Our target is a PIN domain-containing protein.

Here is its sequence: MATLVDTNVLVDVAVRDPVWLGWSRAALTRAAAEQPLLINPVIYAEFSVRYDDIETVDQLLPQSDFHREGLPWAAAFAAGVAFGRYRRTGGARERVLPDFMIGAHAAIRGYSILTRDPKGYRTYFPMVPLITPETHP

And here is the starting minibinder: QSIAKRFKEKAKEYRKKLSKIKDEPVQEFLDELISIVDKALENGDDFEDIGEIIDFIRAYLVDFGLL

The two are predicted to dock like this:
Amino acid sequence: MATLVDTNVLVDVAVRDPVWLGWSRAALTRAAAEQPLLINPVIYAEFSVRYDDIETVDQLLPQSDFHREGLPWAAAFAAGVAFGRYRRTGGARERVLPDFMIGAHAAIRGYSILTRDPKGYRTYFPMVPLITPETHP
Amino acid sequence: QSIAKRFKEKAKEYRKKLSKIKDEPVQEFLDELISIVDKALENGDDFEDIGEIIDFIRAYLVDFGLL
């Protein structure tokens, strides 16, 4: 059992978001008290866009706080299928594929997802428990 | 061989149960996955990934109360 931490929550804390720092930091603290916090390569890559070097990213996402797990190949494949269906049903947003990879990872391993933006997970991964500002104010 | 037969039997069972899912986007998504599994099994493709995809589909059936 673990909680996958979506990129938006990590960014809120790292940049001290004036609106969301309070919620995201509290949510991270509450989730860590219950289960290990987890990130995967998709989350790491999305977070890393903001930075110029690996050392800075590793200092902001220390492995003592955020365990790292590879994306299962079956989850990657399922995310690709979901994205193909999304596109065929009129979806135009390329940025939804990372959400599908994170959603499929949580679905295959039985993890929760901590996120500020649950929309990308609801259509194809409805069994994944979501920790959001709406459900955990 | 024996593993492939078990996967084929699970795929047939799960396909029947998937037709009962009322959430149409989810039903169609899972139906496409199981169809890909069926094709991979017919072609003799790598069993490690096939087994994980079958288990992925199983998790939905459990959540929908169909297993």

Every structure and binding outcome that follows is computed rather than measured.

We begin with the binder mutations L33->F, E52->K and D63->N. In the starting design, L33 rests on the target's F77, A78 and V81, E52 on its A74, and D63 on its M127. This combination greatly weakens predicted affinity, so the start remains our incumbent, the best design so far. No reliable bound structure emerges. The larger ring may crowd the interface, or the charge changes may hurt, but we cannot separate these effects.

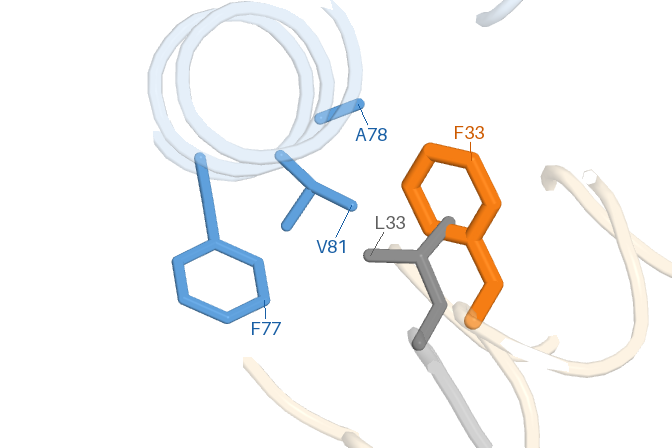
L33->F beside target F77, A78 and V81, with the old side chain in gray, the new one in orange and the target in blue. Dashes in these pictures mark polar contacts in a single prediction; the description keeps to bonds found in a majority of the models.

Next come E32->D, F56->M and D63->L. E32 touches target V81 and forms salt bridges with R85 and R88. F56 sits among the target's A78, A104, A107, I108 and F125, while D63 meets M127. With these mutations, the binder is predicted to bind far less tightly, and its placement becomes uncertain. The shorter aspartate may struggle to reach the arginines, though either companion could contribute.

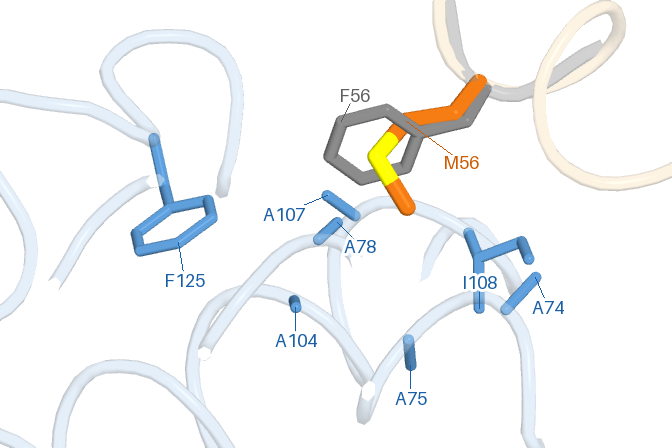
F56->M laid onto the earlier design's pose, near target A78, A104, A107, I108 and F125.

Now take F29->M and I36->K, both on the binder's second helix. F29 lies across target A78, V81, A82, R85 and Y124, and I36 touches F77. We can label this pair roughly affinity-neutral in the prediction, and the incumbent stays. M29 keeps only target A82 and Y124, while K36 reaches both F77 and V81. Binder P25 and V26 also pick up target Y124, and binder E52 leaves A74. The gains and losses plausibly cancel.

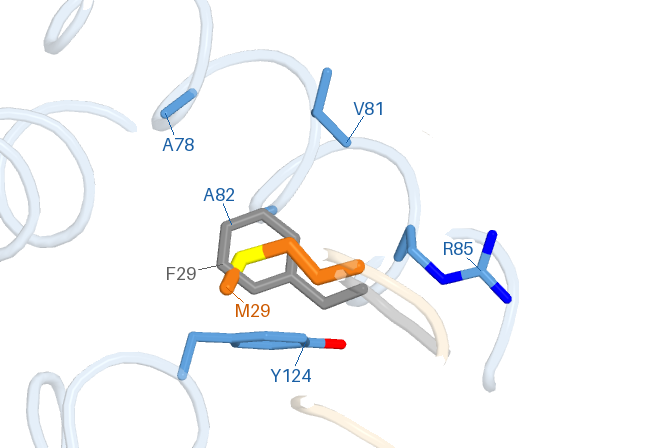
F29->M with target A78, V81, A82, R85 and Y124.

Consider E32->N, L33->F and Y60->V. E32 pairs with the target's arginines, L33 covers its patch around F77, and Y60 hydrogen-bonds to its Y124 backbone while leaning on M127. Here we note a large fall in computed affinity. There is no dependable complex to inspect, but asparagine cannot make a salt bridge and valine's side chain cannot hydrogen-bond, so both helices may lose an anchor.

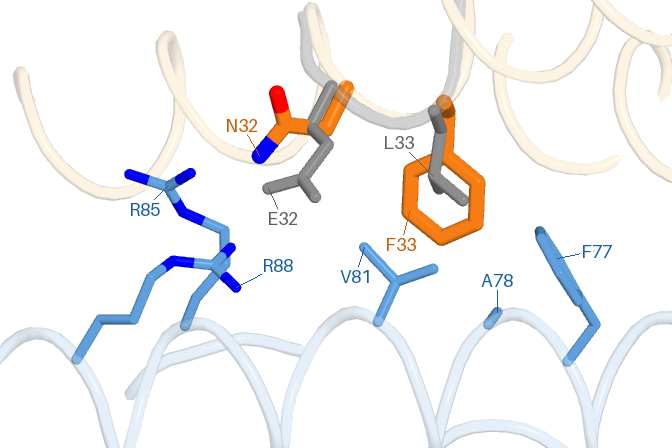
L33->F and E32->N laid onto the earlier design's pose, near target F77, A78, V81, R85 and R88.

Our next variant carries P25->I, E28->D and Y60->M. P25 only grazes target T123 and Y124, E28 forms a salt bridge with target R85, and Y60 makes that backbone hydrogen bond. With these changes, the modelled binder holds far less tightly and finds no clear position. Losing the tyrosine hydroxyl or shortening the acid could be responsible.

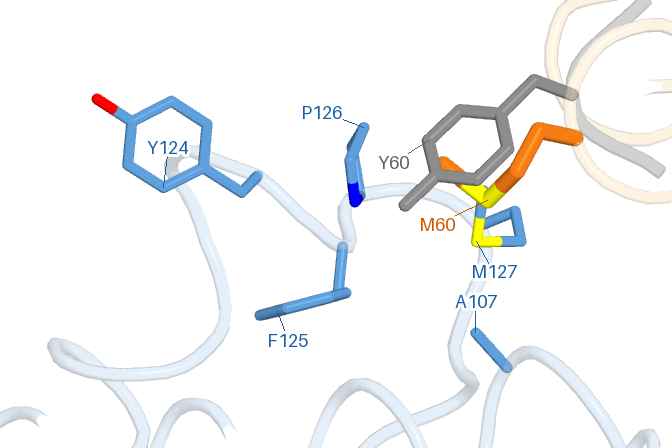
Y60->M laid onto the earlier design's pose, near target A107, Y124, F125, P126 and M127.

Suppose E28->D and Y60->M come instead with S19->K, at a first-helix position that has no lasting target contact. The predicted verdict is strongly affinity-reducing, again without a trustworthy structure. Since P25 is intact this time, suspicion falls on the shared mutations, though we cannot say which matters more.

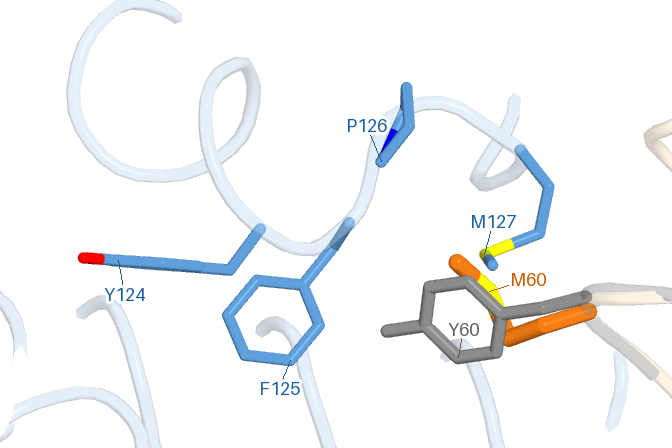
Y60->M laid onto the earlier design's pose, beside target Y124, F125, P126 and M127.

Now we pair I36->K with F56->L. I36 touches target F77, and F56, on the third helix, occupies the hydrophobic patch around target A107 and I108. This pair greatly improves predicted affinity and becomes the incumbent. K36 lies against target F77 and V81, presumably using the hydrocarbon part of lysine. L56 keeps just A107 and I108, and binder F29 loses target R85. The contacts alone do not explain so large a gain. Leucine may fit more comfortably than the rigid ring, but neither mutation is tested alone.

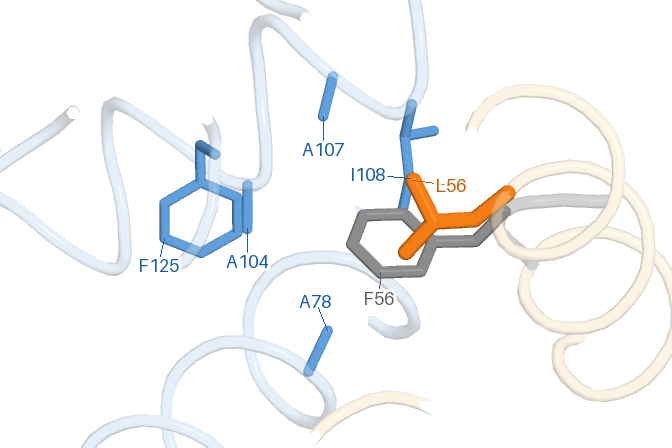
F56->L with target A78, A104, A107, I108 and F125.

On that background come D49->I, A59->K and D63->Y, all along the third helix. D49 touches target A74, A59 brushes target M127, and D63 rests against it. With these, the binder is expected to bind more tightly, and all three are carried forward. I49 covers target W73 and A74, K59 hydrogen-bonds to the target backbone at A107 and I108, and Y63 lies on P126 and M127. Binder F29 gives up a contact with target F125. The gain may combine broader nonpolar coverage with a lysine suited to the free carbonyls at a helix end.

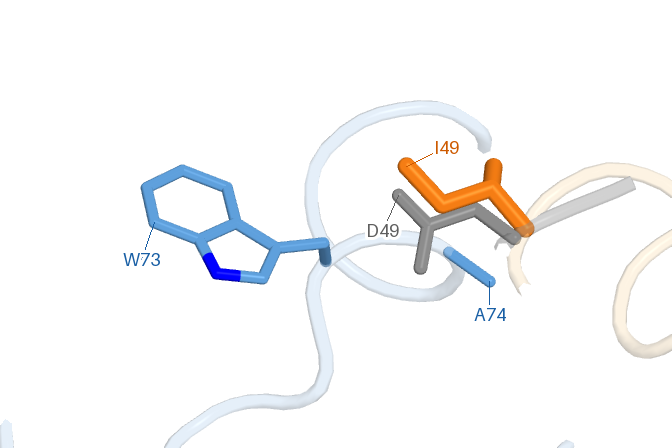
D49->I with target W73 and A74.

From this incumbent we try F29->M and I53->L. F29 now contacts target A78, V81, A82 and Y124, and I53 contacts F77. Computed affinity is left about as it is, so neither is kept. M29 trades target A78 and V81 for R85, and L53 adds A74. Binder P25 and V26 gain contacts on the target loop around Y124, while binder L33 loses A78. This looks like packing redistributed without net benefit.

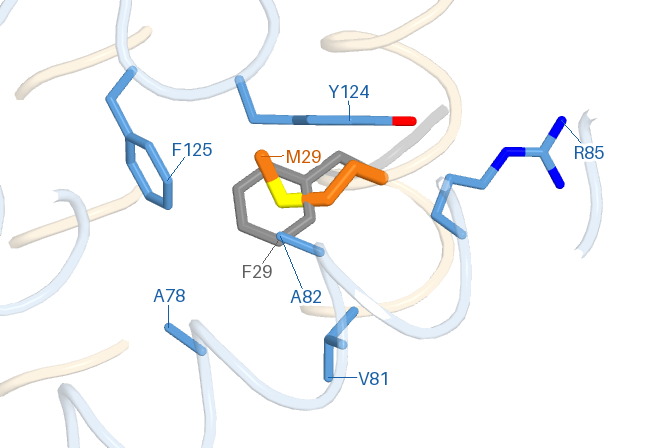
F29->M among target A78, V81, A82, R85, Y124 and F125.

The following variant repeats F29->M and I53->L and adds K39->R, where the lysine makes no regular contact with the target. With this trio, the modelled binder holds about as tightly, and the incumbent stands. The same rearrangement appears, with binder L33 also losing target V81. R39 stays off the interface, which probably explains why it adds nothing.

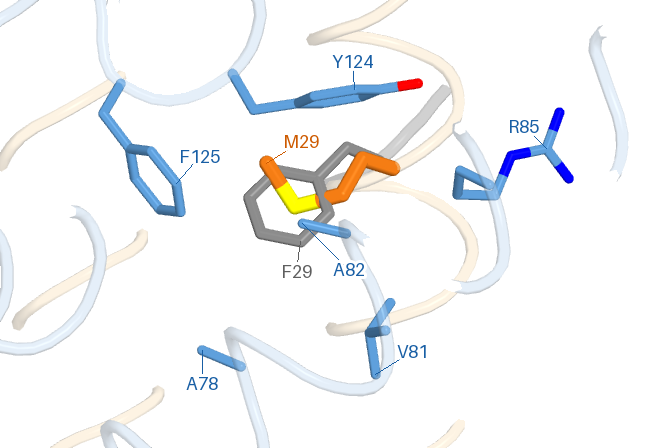
F29->M near target A78, V81, A82, R85, Y124 and F125.

What about F29->M with L56->F? F29 spans the target's helix around A82 and its loop at Y124, while L56 touches its A107 and I108. We mark this pair as strongly affinity-reducing in the prediction, with no convincing bound arrangement. M29 has been tolerated beside L56, which points toward the restored ring. Yet M29 and F56 also coexisted without penalty in an earlier variant, so the surrounding residues probably matter.

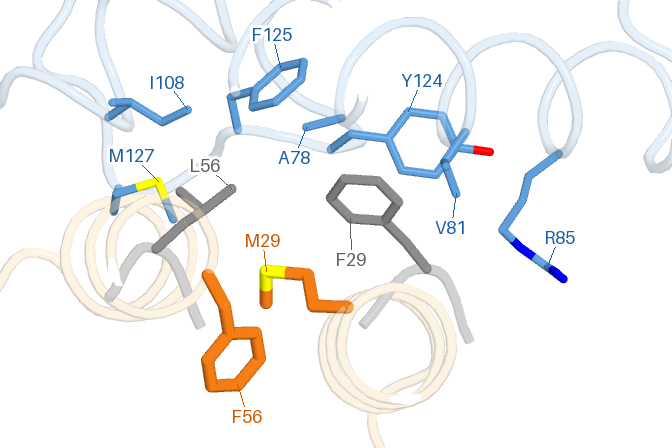
F29->M and L56->F laid onto the earlier design's pose, near target A78, V81, I108, Y124 and F125.

Next, L56->F comes with Y60->Q, replacing the leucine on target A107 and I108 and the tyrosine on target Y124 and M127. The pair weakens predicted affinity. F56 keeps the leucine's partners and adds target F125 and M127, and Q60 preserves both the backbone hydrogen bond and the M127 contact. Binder F29 and F64 even gain target F125 and P126, respectively. These contacts do not explain the decline, which reminds us that touching more need not mean fitting better.

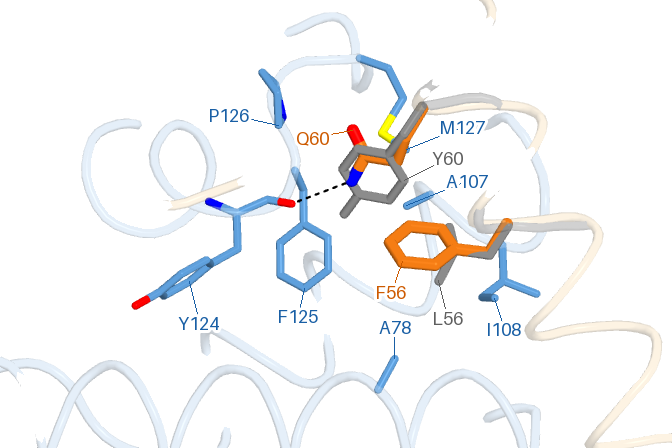
L56->F and Y60->Q with target A107, I108, Y124, F125 and M127.

Turn to F29->S, E32->R and E52->N. F29 covers the target surface around A82, E32 pairs with its R85 and R88, and E52 touches its A74 and, in this incumbent, forms a salt bridge with R109. With these mutations, the binder is predicted to bind far less tightly and cannot be placed reliably. The likely reasons are that serine removes a large nonpolar surface, arginine faces like charges, and asparagine gives up a charge pair.

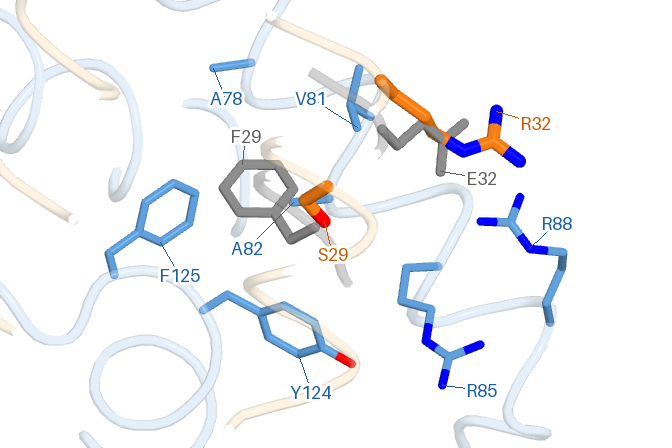
F29->S and E32->R with target A78, V81, A82, R85, R88 and Y124.

Then we have P25->L, E28->T and E32->Q. P25 skims target T123 and Y124, both glutamates pair with target R85, and E32 also pairs with R88. The computed verdict is affinity-reducing. L25 remains peripheral, T28 hardly reaches R85, and Q32 rests against it without a salt bridge. Binder V26 and F29 also lose target P126 and A78, respectively. Glutamine is about the size of glutamate, so lost charge is a plausible cause.

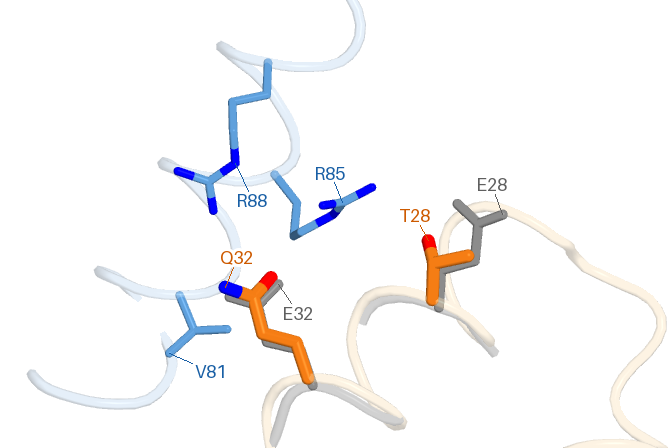
E32->Q and E28->T with target V81, R85 and R88.

Another variant combines L18->I and I53->L. L18, on the first helix, has no persistent target contact, and I53 sits on target F77. We note essentially no change in predicted affinity, and keep the incumbent. I18 stays clear of the target, and L53 adds target A74 as binder L33 loses A78, apparently an even exchange.

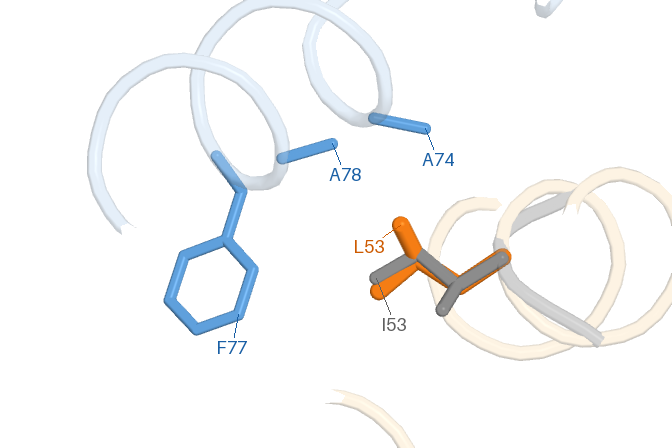
I53->L with target A74, F77 and A78.

Now K5->E and K16->E reverse two charges on the first helix, where neither lysine steadily engages the target. With both, the binder is expected to bind about as tightly, and the incumbent remains. Neither glutamate settles on the target, although binder V26 gains target Y124. These charges probably lie too far from the interface to matter.

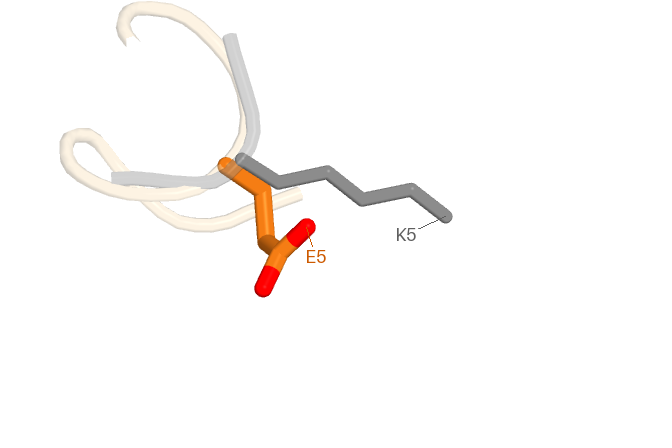
K5->E, with no target residue close enough to be drawn.

The best design overall therefore carries I36->K, D49->I, F56->L, A59->K and D63->Y. It is predicted to bind far better than the start, with a confidently modelled interface.

Here is its sequence: QSIAKRFKEKAKEYRKKLSKIKDEPVQEFLDELISKVDKALENGDDFEIIGEIIDLIRKYLVYFGLL

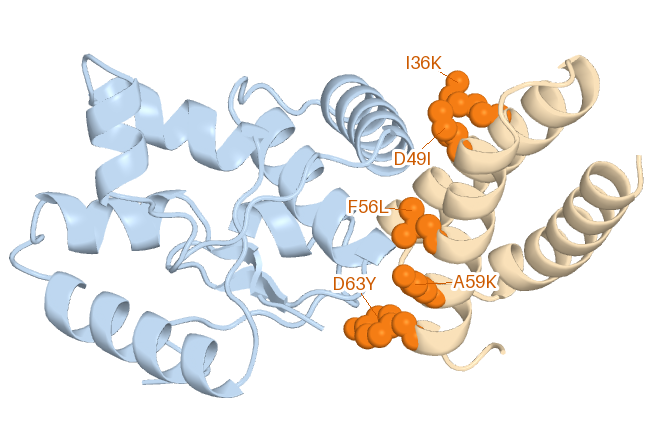
The whole final complex, with the target in pale blue, the binder in pale orange and the side chains that differ from the start as orange spheres.

So what does this target want? On the binder's second helix, the predictions favor glutamates at 28 and 32 facing target R85 and, for E32, R88. They favor nonpolar packing from F29, L33 and the stem of K36 across target F77, A78, V81 and A82, with binder V26 on target P126.

On the third helix, they favor aliphatic residues at 49, 53 and 56, and E52 opposite target R109. K59 and Y60 supply hydrogen bonds to the target backbone, and Y63 covers target P126 and M127. Methionine at 29 and leucine at 53 can be tolerated, and the first helix offers no evident gain.

The predictions disfavor combinations that shorten, neutralize or reverse the interface glutamates, shrink 29 to serine, put phenylalanine at 33 or back at 56, or replace Y60. Because every variant changes several residues, each single-position preference remains an inference.